A binder for this site must cover exposed methionines and aromatic rings while accommodating the polar side chains, backbone groups and charges that lie among them. The surface is formed by strands, loops and helices of a pyrroline-5-carboxylate reductase family protein from Exiguobacterium.

Target sequence: MNILMVGAGSMSESLVRGWLASGVSPEQITMTNRSDRTRLTALQAELGVQIVDEEDVNAYDIVVLAMQPDGVIPYVQSKTWSTPLLVSVAAHIEPSEIEEASGLPAVCAMPNTPVAYRSGMTGLWFGPETDDTVRETATALFERVGRTAVTYAKTMSAFM

The starting design is an 88-residue minibinder that meets the target mainly through helices 1 and 4.

Starting sequence: HLTEKELKEFALYKVFIIIQYLDEMIENKEEGKEKAKEALEEIKGLVPKEIIELLDKIEKVVLKDEVDKDEYNRLNYELADAIRKFLQ

This is the structural model for those sequences.
Amino acid sequence: MNILMVGAGSMSESLVRGWLASGVSPEQITMTNRSDRTRLTALQAELGVQIVDEEDVNAYDIVVLAMQPDGVIPYVQSKTWSTPLLVSVAAHIEPSEIEEASGLPAVCAMPNTPVAYRSGMTGLWFGPETDDTVRETATALFERVGRTAVTYAKTMSAFM
Amino acid sequence: HLTEKELKEFALYKVFIIIQYLDEMIENKEEGKEKAKEALEEIKGLVPKEIIELLDKIEKVVLKDEVDKDEYNRLNYELADAIRKFLQ
């Protein structure tokens, strides 16, 4: 199982630390960031993970979108997608938006930084194109770093 | 009108939003403070009182100059249990 982490902010780092502590091998994790190469190099040196400048998103089993919320859909639209499960940890993004932009099943996850110590609590919002296998895969991934709860915010527009 | 299920889904989503704001306050005490307070008011009456009390306790922990990581982690585990009960 190979993971591409797109974005290298606090949440991305916390998840990577938690997954490594859970027994995921550093060779299974590749990180990329648009502009902060110094941060990527520092994380590679400390954690032993891989880093990449020009990623082939279809070389991975899971792509985790950990950039700022307004960058998520533009990033997805900039790629041609065929194989990975898409997981967004960015706030305020619905999984159906990612599914429409990519043509792939998508999950939106809402972790907190205690995932770094495997003490996290992650809300999981499954896209309508997900099947049982995809849902089990995403759940298992975040249960490595804490507890999960399925959430379904279909009615958020009614509150806005 | 929202159904009981839809209100529960809204409330749960807001709980996770509050968790994220409180987590961000570890690094920047003021950035998420008003947003977390507003979201807490939105969910009163929609979630068990235990969840509100745990979120309030977590807020107090993250507002301290030195955050007690063991207490923060313990309260988050208790909150996860309370959320699981709410989902049943």
């Amino acid at each position: 199982m190979n993971i591409l982490m797109v974005g290298a902010g606090s949440m991305s780092e916390s998840l990577v630390r938690g997954w490594l502590a859970s027994g995921v091998s550093p060779e299974q994790i590749t990180m990329t960031n648009r502009s902060d190469r110094t941060r990527l190099t520092a994380l590679q040196a400390e954690l032993g993970v891989q880093i990449v400048d020009e990623e082939d998103v279809n070389a991975y089993d899971i792509v985790v979108l950990a950039m700022q919320p307004d960058g998520v859909i533009p990033y997805v639209q900039s790629k041609t997608w065929s194989t990975p499960l898409l997981v967004s940890v960015a706030a305020h993004i619905e999984p159906s938006e990612i599914e429409e932009a990519s043509g792939l099943p998508a999950v939106c996850a809402m972790p907190n930084t205690p995932v770094a110590y495997r003490s996290g609590m992650t809300g999981l919002w499954f896209g309508p194109e997900t099947d049982d296998t995809v849902r089990e895969t995403a759940t298992a991934l975040f249960e490595r770093v804490g507890r999960t709860a399925v959430t379904y915010a279909k009615t958020m527009s009614a509150f806005m | 009108h929202l159904t009981e299920k839809e209100l529960k889904e809204f409330a749960l989503y807001k709980v996770f939003i509050i968790i994220q704001y409180l987590d961000e306050m570890i690094e920047n005490k003021e950035e998420g403070k008003e947003k977390a307070k507003e979201a807490l008011e939105e969910i009163k009456g929609l979630v068990p009182k235990e969840i509100i009390e745990l979120l309030d306790k977590i807020e107090k922990v993250v507002l301290k100059d030195e955050v007690d990581k063991d207490e923060y982690n313990r309260l988050n585990y208790e909150l996860a249990d309370a959320i699981r009960k709410f989902l049943q």

All structures and outcomes here reflect a computed view of the interface rather than laboratory measurement. Each round modifies the baseline, meaning the best design so far, and is compared with it.

Round 1 makes p.Gly32Met in binder helix 2, where the glycine has no stable contact with the target. The variant is predicted to bind about as tightly as the baseline, and Gly32 stays. The methionine also finds no lasting partner, which probably explains the neutral result. Elsewhere, binder Lys69 gains contact with target Tyr117, while binder Leu2 and Phe10 lose target Phe159 and Met156, respectively.

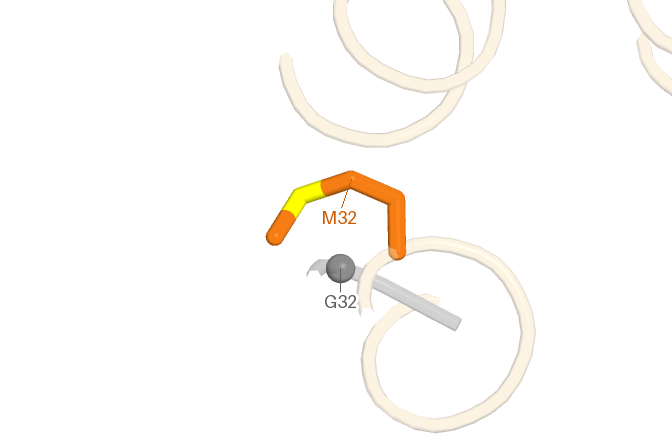
The p.Gly32Met site, with the old side chain in gray and the new in orange; target residues, otherwise blue, are too distant to appear. These views use one predicted model apiece and draw its polar contacts as dashes; the description keeps to bonds found in a majority of the models.

Round 2 introduces p.Tyr13Arg in helix 1, replacing a ring that rests against target Met110, Ala153 and Met156. The predicted outcome is a loss of affinity, and Tyr13 is kept. The arginine cannot be placed reliably, so its contacts offer no explanation, although a flexible, charged side chain may be a poor match for this nonpolar patch.

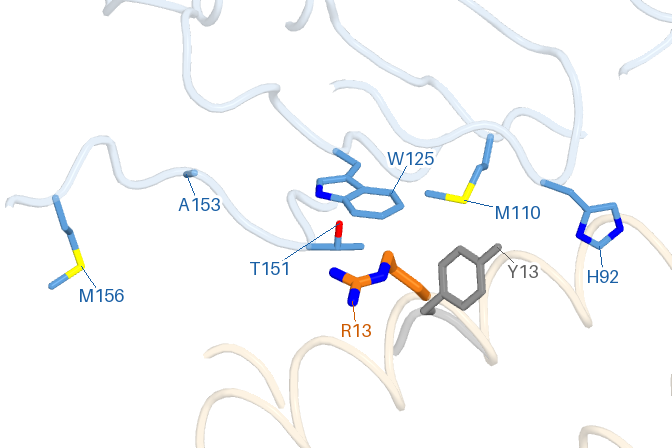
The p.Tyr13Arg site with target His92, Met110, Trp125, Thr151, Ala153 and Met156.

Round 3 tests p.Arg84Glu in helix 4, where the arginine lies near target Arg147. With this substitution in place, the binder is expected to bind better, and the variant becomes the baseline. Glu84 lies against Arg147 and forms a salt bridge with it, and the backbone of binder Tyr77 gains a hydrogen bond to the same residue. Relief of repulsion between like charges probably contributes.

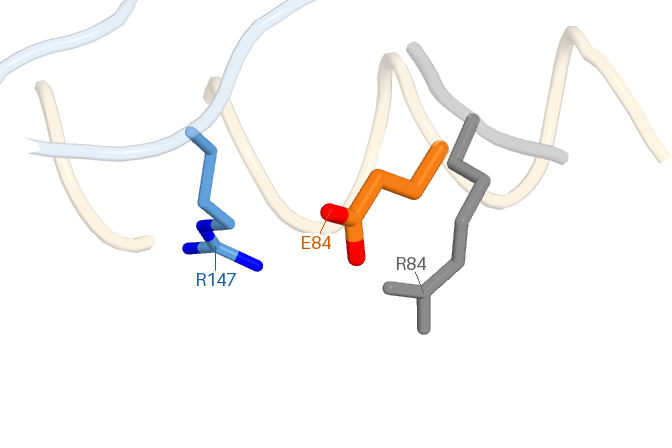
The p.Arg84Glu site with target Arg147.

Round 4 makes p.Asp23Arg in helix 1. The aspartate contacts target Asn112 and Thr113, hydrogen bonding to the threonine's backbone and side chain. The modelled complex is less tight than the baseline, so Asp23 remains. Arg23 trades these interactions for contact with target Met11, and binder Ile19 and Asn76 lose their hold on target Asn112. Arginine presumably cannot replace a short hydrogen-bond acceptor.

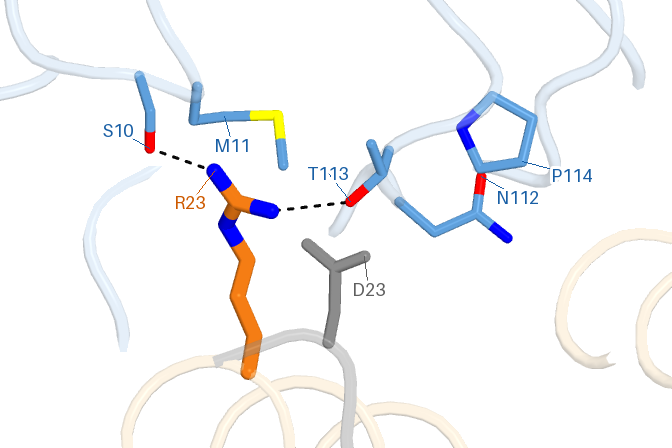
The p.Asp23Arg site with target Ser10, Met11, Asn112, Thr113 and Pro114.

Round 5 examines p.Ile19Tyr, one helical turn away, where the isoleucine touches target Asn112. The prediction is reduced affinity, and the substitution is dropped. Tyr19 still meets Asn112, but binder Asp23 loses that residue and its hydrogen bond to the target Thr113 backbone. The larger ring may crowd its neighbour out of position.

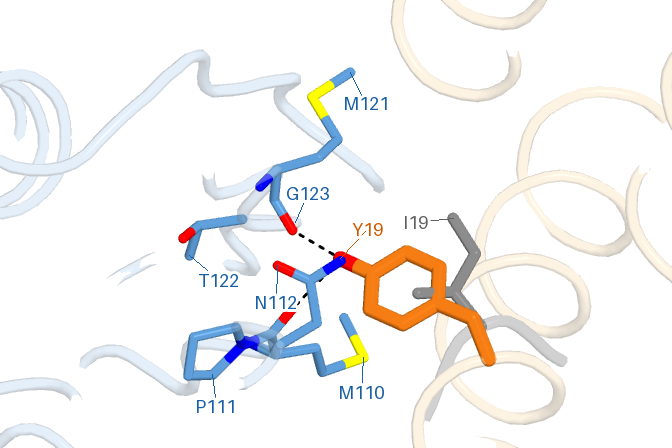
The p.Ile19Tyr site with target Met110 to Asn112 and Met121 to Gly123.

Round 6 applies p.Asp23Phe to the aspartate that engages target Asn112 and Thr113. With phenylalanine here, the binder is expected to bind worse, and the baseline stands. The ring lies against target Met11 and Thr113 but cannot reproduce the hydrogen bonds. New packing, including binder Gln20 against target Ala91, apparently fails to compensate.

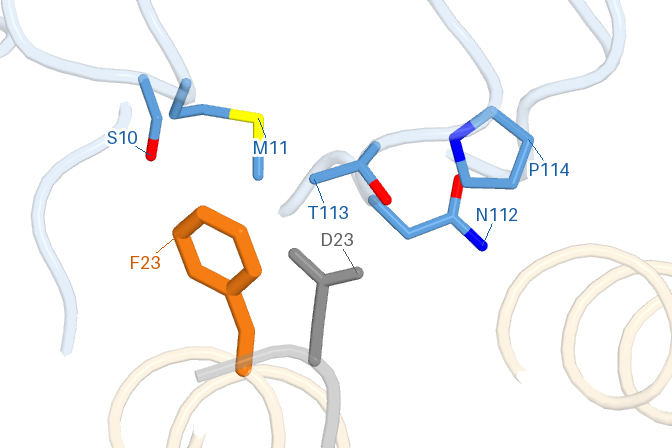
The p.Asp23Phe site with target Ser10, Met11, Asn112, Thr113 and Pro114.

Round 7 combines p.Ile19Gln and p.Glu84Leu. Ile19 touches target Asn112, and Glu84 is paired with target Arg147. The variant is predicted to bind more tightly than the baseline, and both substitutions are carried forward. Gln19 keeps the packing and adds hydrogen bonds to target Asn112 and the Met121 backbone, while Leu84 gives up the salt bridge and lies against target Met121 and Arg147. The amide may satisfy polar groups that isoleucine cannot, and leucine may supply nonpolar contact without restoring repulsion, but their contributions cannot be separated.

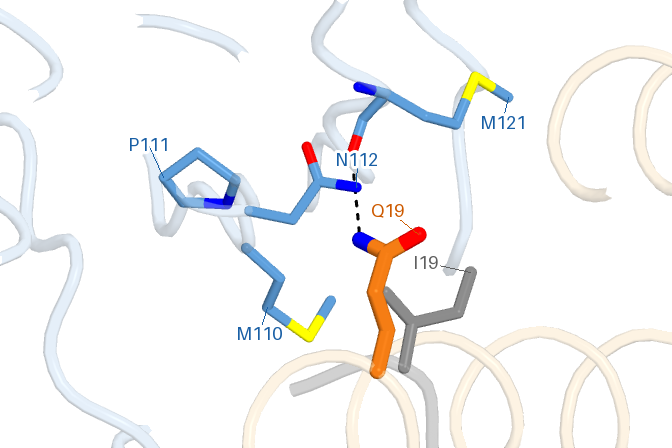
The p.Ile19Gln site with target Met110, Pro111, Asn112 and Met121.

Round 8 pairs p.Tyr13Phe with p.Gln19Leu. In this baseline, Tyr13 contacts target Met110, Trp125 and Met156, and Gln19 bridges target Asn112 and Met121. The computed outcome is a loss of affinity, and neither substitution is retained. Phe13 preserves the ring's packing and adds target Ala153, whereas Leu19 only grazes Asn112. Binder Ile17 and Tyr21 also disengage from target His92. Loss of the glutamine's hydrogen bonds is a likely cause, although the tyrosine hydroxyl may matter too.

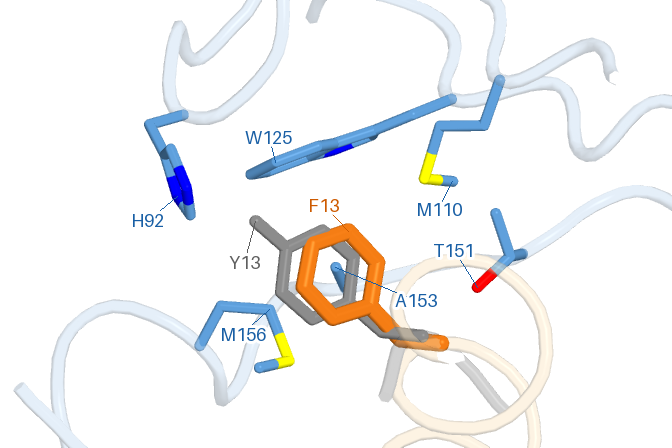
The p.Tyr13Phe site with target His92, Met110, Trp125, Thr151, Ala153 and Met156.

Round 9 introduces p.Phe16Tyr in helix 1, where the ring covers target strand residues Met110, Met121, Thr122, Gly123 and Ala149. With the hydroxyl added, the binder is expected to bind far worse, so Phe16 stays. Tyr16 retains these partners except Ala149, but binder Gln19 loses its hydrogen bonds and binder Gln20 leaves target Met110. The site seems unable to accommodate an extra polar group without disturbing its surroundings.

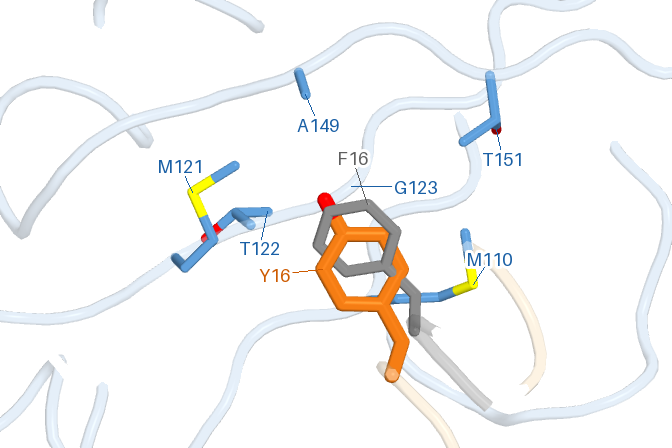
The p.Phe16Tyr site with target Met110, Met121 to Gly123, Ala149 and Thr151.

Round 10 tests p.Asp23His, replacing the carboxylate that hydrogen bonds to target Thr113. The modelled complex is much less tight than the baseline, and the variant is set aside. His23 touches target Met11 and Thr113 without hydrogen bonding, and binder Gln19 loses its bond to the target Met121 backbone. Polarity alone appears insufficient, suggesting that the size or charge of aspartate matters.

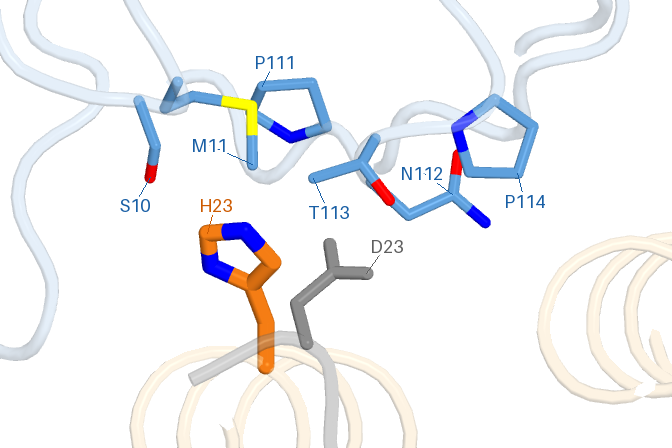
The p.Asp23His site with target Ser10, Met11 and Pro111 to Pro114.

Round 11 makes p.Phe16Lys, exchanging the ring that spans the target strands around Met110, Met121 and Ala149. The predicted outcome is a large loss of affinity, and the baseline is unchanged. Lys16 hydrogen bonds to the backbones of target Met110 and Met121 but packs against Met110 alone, and binder Gln19 loses its target contacts. The new bonds probably cannot repay the lost packing and the cost of burying a charge.

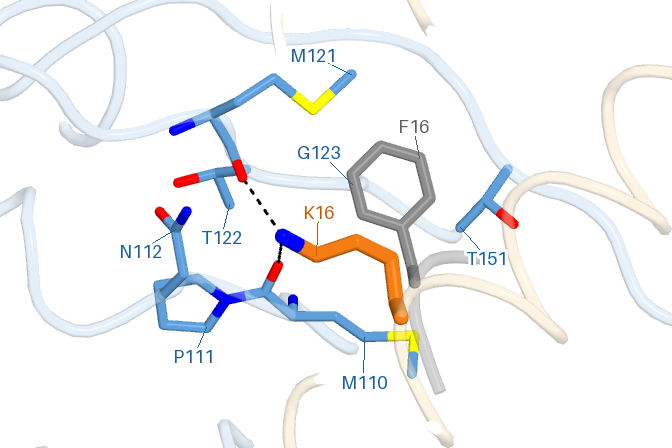
The p.Phe16Lys site with target Met110 to Asn112, Met121 to Gly123 and Thr151.

Round 12 examines p.Asp81Val in helix 4, where the aspartate forms a salt bridge with target Arg147. With valine in place, predicted binding is far worse, and Asp81 is kept. Val81 has no persistent target partner, and the backbone of binder Tyr77 loses its hydrogen bond to Arg147. With leucine at binder position 84, Asp81 is probably the main counterweight to that positive charge.

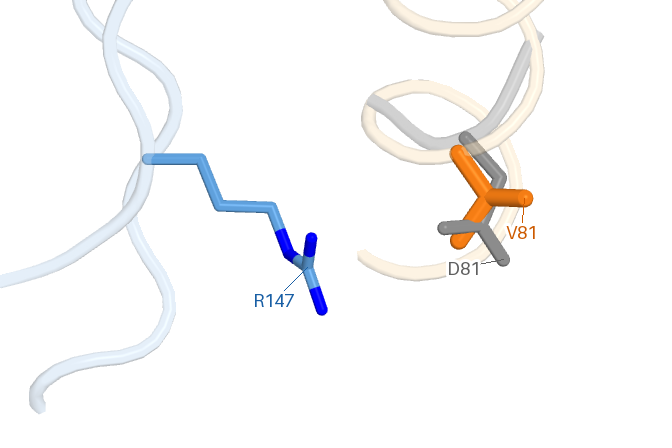
The p.Asp81Val site with target Arg147.

Round 13 applies p.Leu84Phe to the side chain lying against target Met121 and Arg147. The variant is computed to bind less tightly than the baseline, so Leu84 remains. Phe84 has the same partners, while binder Asn73 loses contact with target Tyr117. The contacts do not clearly explain the decline, though the rigid ring may fit less comfortably.

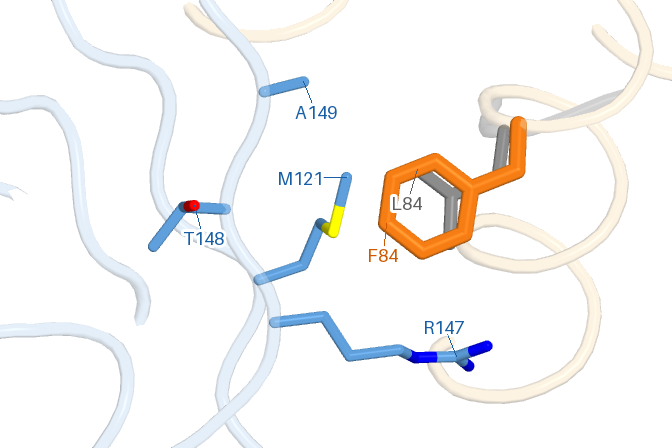
The p.Leu84Phe site with target Met121, Arg147, Thr148 and Ala149.

Round 14 combines p.Gln19Met and p.Asp81Glu. Gln19 hydrogen bonds to target Asn112 and the Met121 backbone, and Asp81 pairs with target Arg147. The prediction is lower affinity, and neither substitution is adopted. Met19 rests on Met121 without hydrogen bonds, and Glu81, despite keeping the charge, makes only marginal contact with Arg147. Either loss of polar pairing could account for the result.

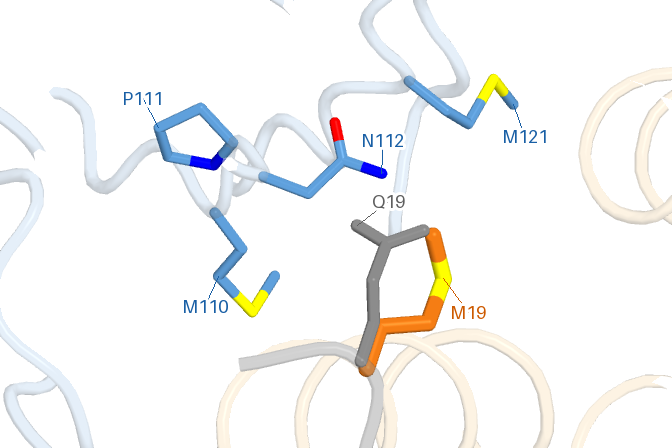
The p.Gln19Met site with target Met110, Pro111, Asn112 and Met121.

Round 15 pairs p.Gln20Val in helix 1 with p.Asn73Met in helix 4, where the original residues touch target Met110 and Tyr117, respectively. With both in place, the binder is expected to bind about as well as before, and the baseline stands. Val20 only brushes target Ala91, Met110 and Pro111, while Met73 contacts target Pro114 and Tyr117. Binder Glu27 and Lys69 gain hydrogen bonds to target Ser10 and Tyr117, respectively. Gains and losses may cancel, or both substitutions may matter little.

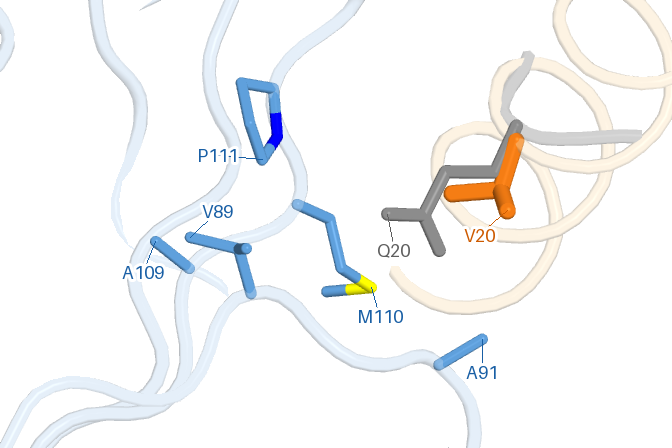
The p.Gln20Val site with target Val89, Ala91, Ala109, Met110 and Pro111.

The best design overall is that of round 7. It differs from the start by p.Ile19Gln and p.Arg84Leu, is predicted to bind far better than the starting design, and has a confidently modelled interface.

Final sequence: HLTEKELKEFALYKVFIIQQYLDEMIENKEEGKEKAKEALEEIKGLVPKEIIELLDKIEKVVLKDEVDKDEYNRLNYELADAILKFLQ

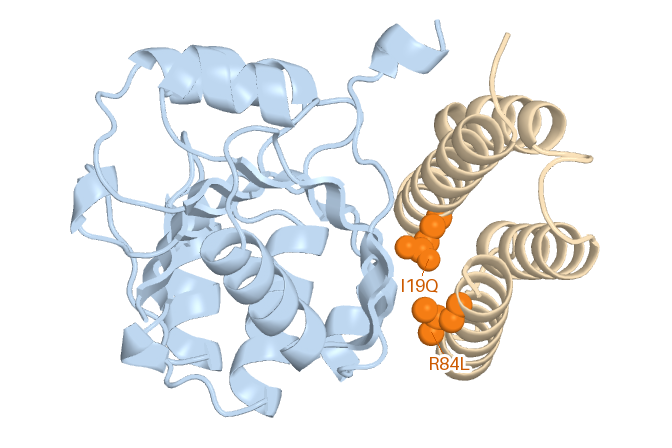
The whole final complex, with the target in pale blue, the binder in pale orange and the side chains from p.Ile19Gln and p.Arg84Leu as orange spheres.

Against this target, the predictions favor closely fitted nonpolar packing bordered by well-placed polar groups. On binder helix 1, they favor Phe16 over the target strands around Met110 and Met121, Tyr13 against target Met110, Trp125 and Met156, and Asp23 hydrogen bonded to target Thr113. They also favor a glutamine at position 19 that links target Asn112 to the Met121 backbone, although that evidence comes from paired substitutions.

On binder helix 4, the predictions favor Asp81 opposite target Arg147, with leucine at position 84 in the best combination; glutamate there also improves on arginine. They disfavor positive charge at binder positions 13, 16, 23 and 84, a hydroxyl on the ring at 16, aromatic rings at 19, 23 and 84, and removal of the carboxylate at 81.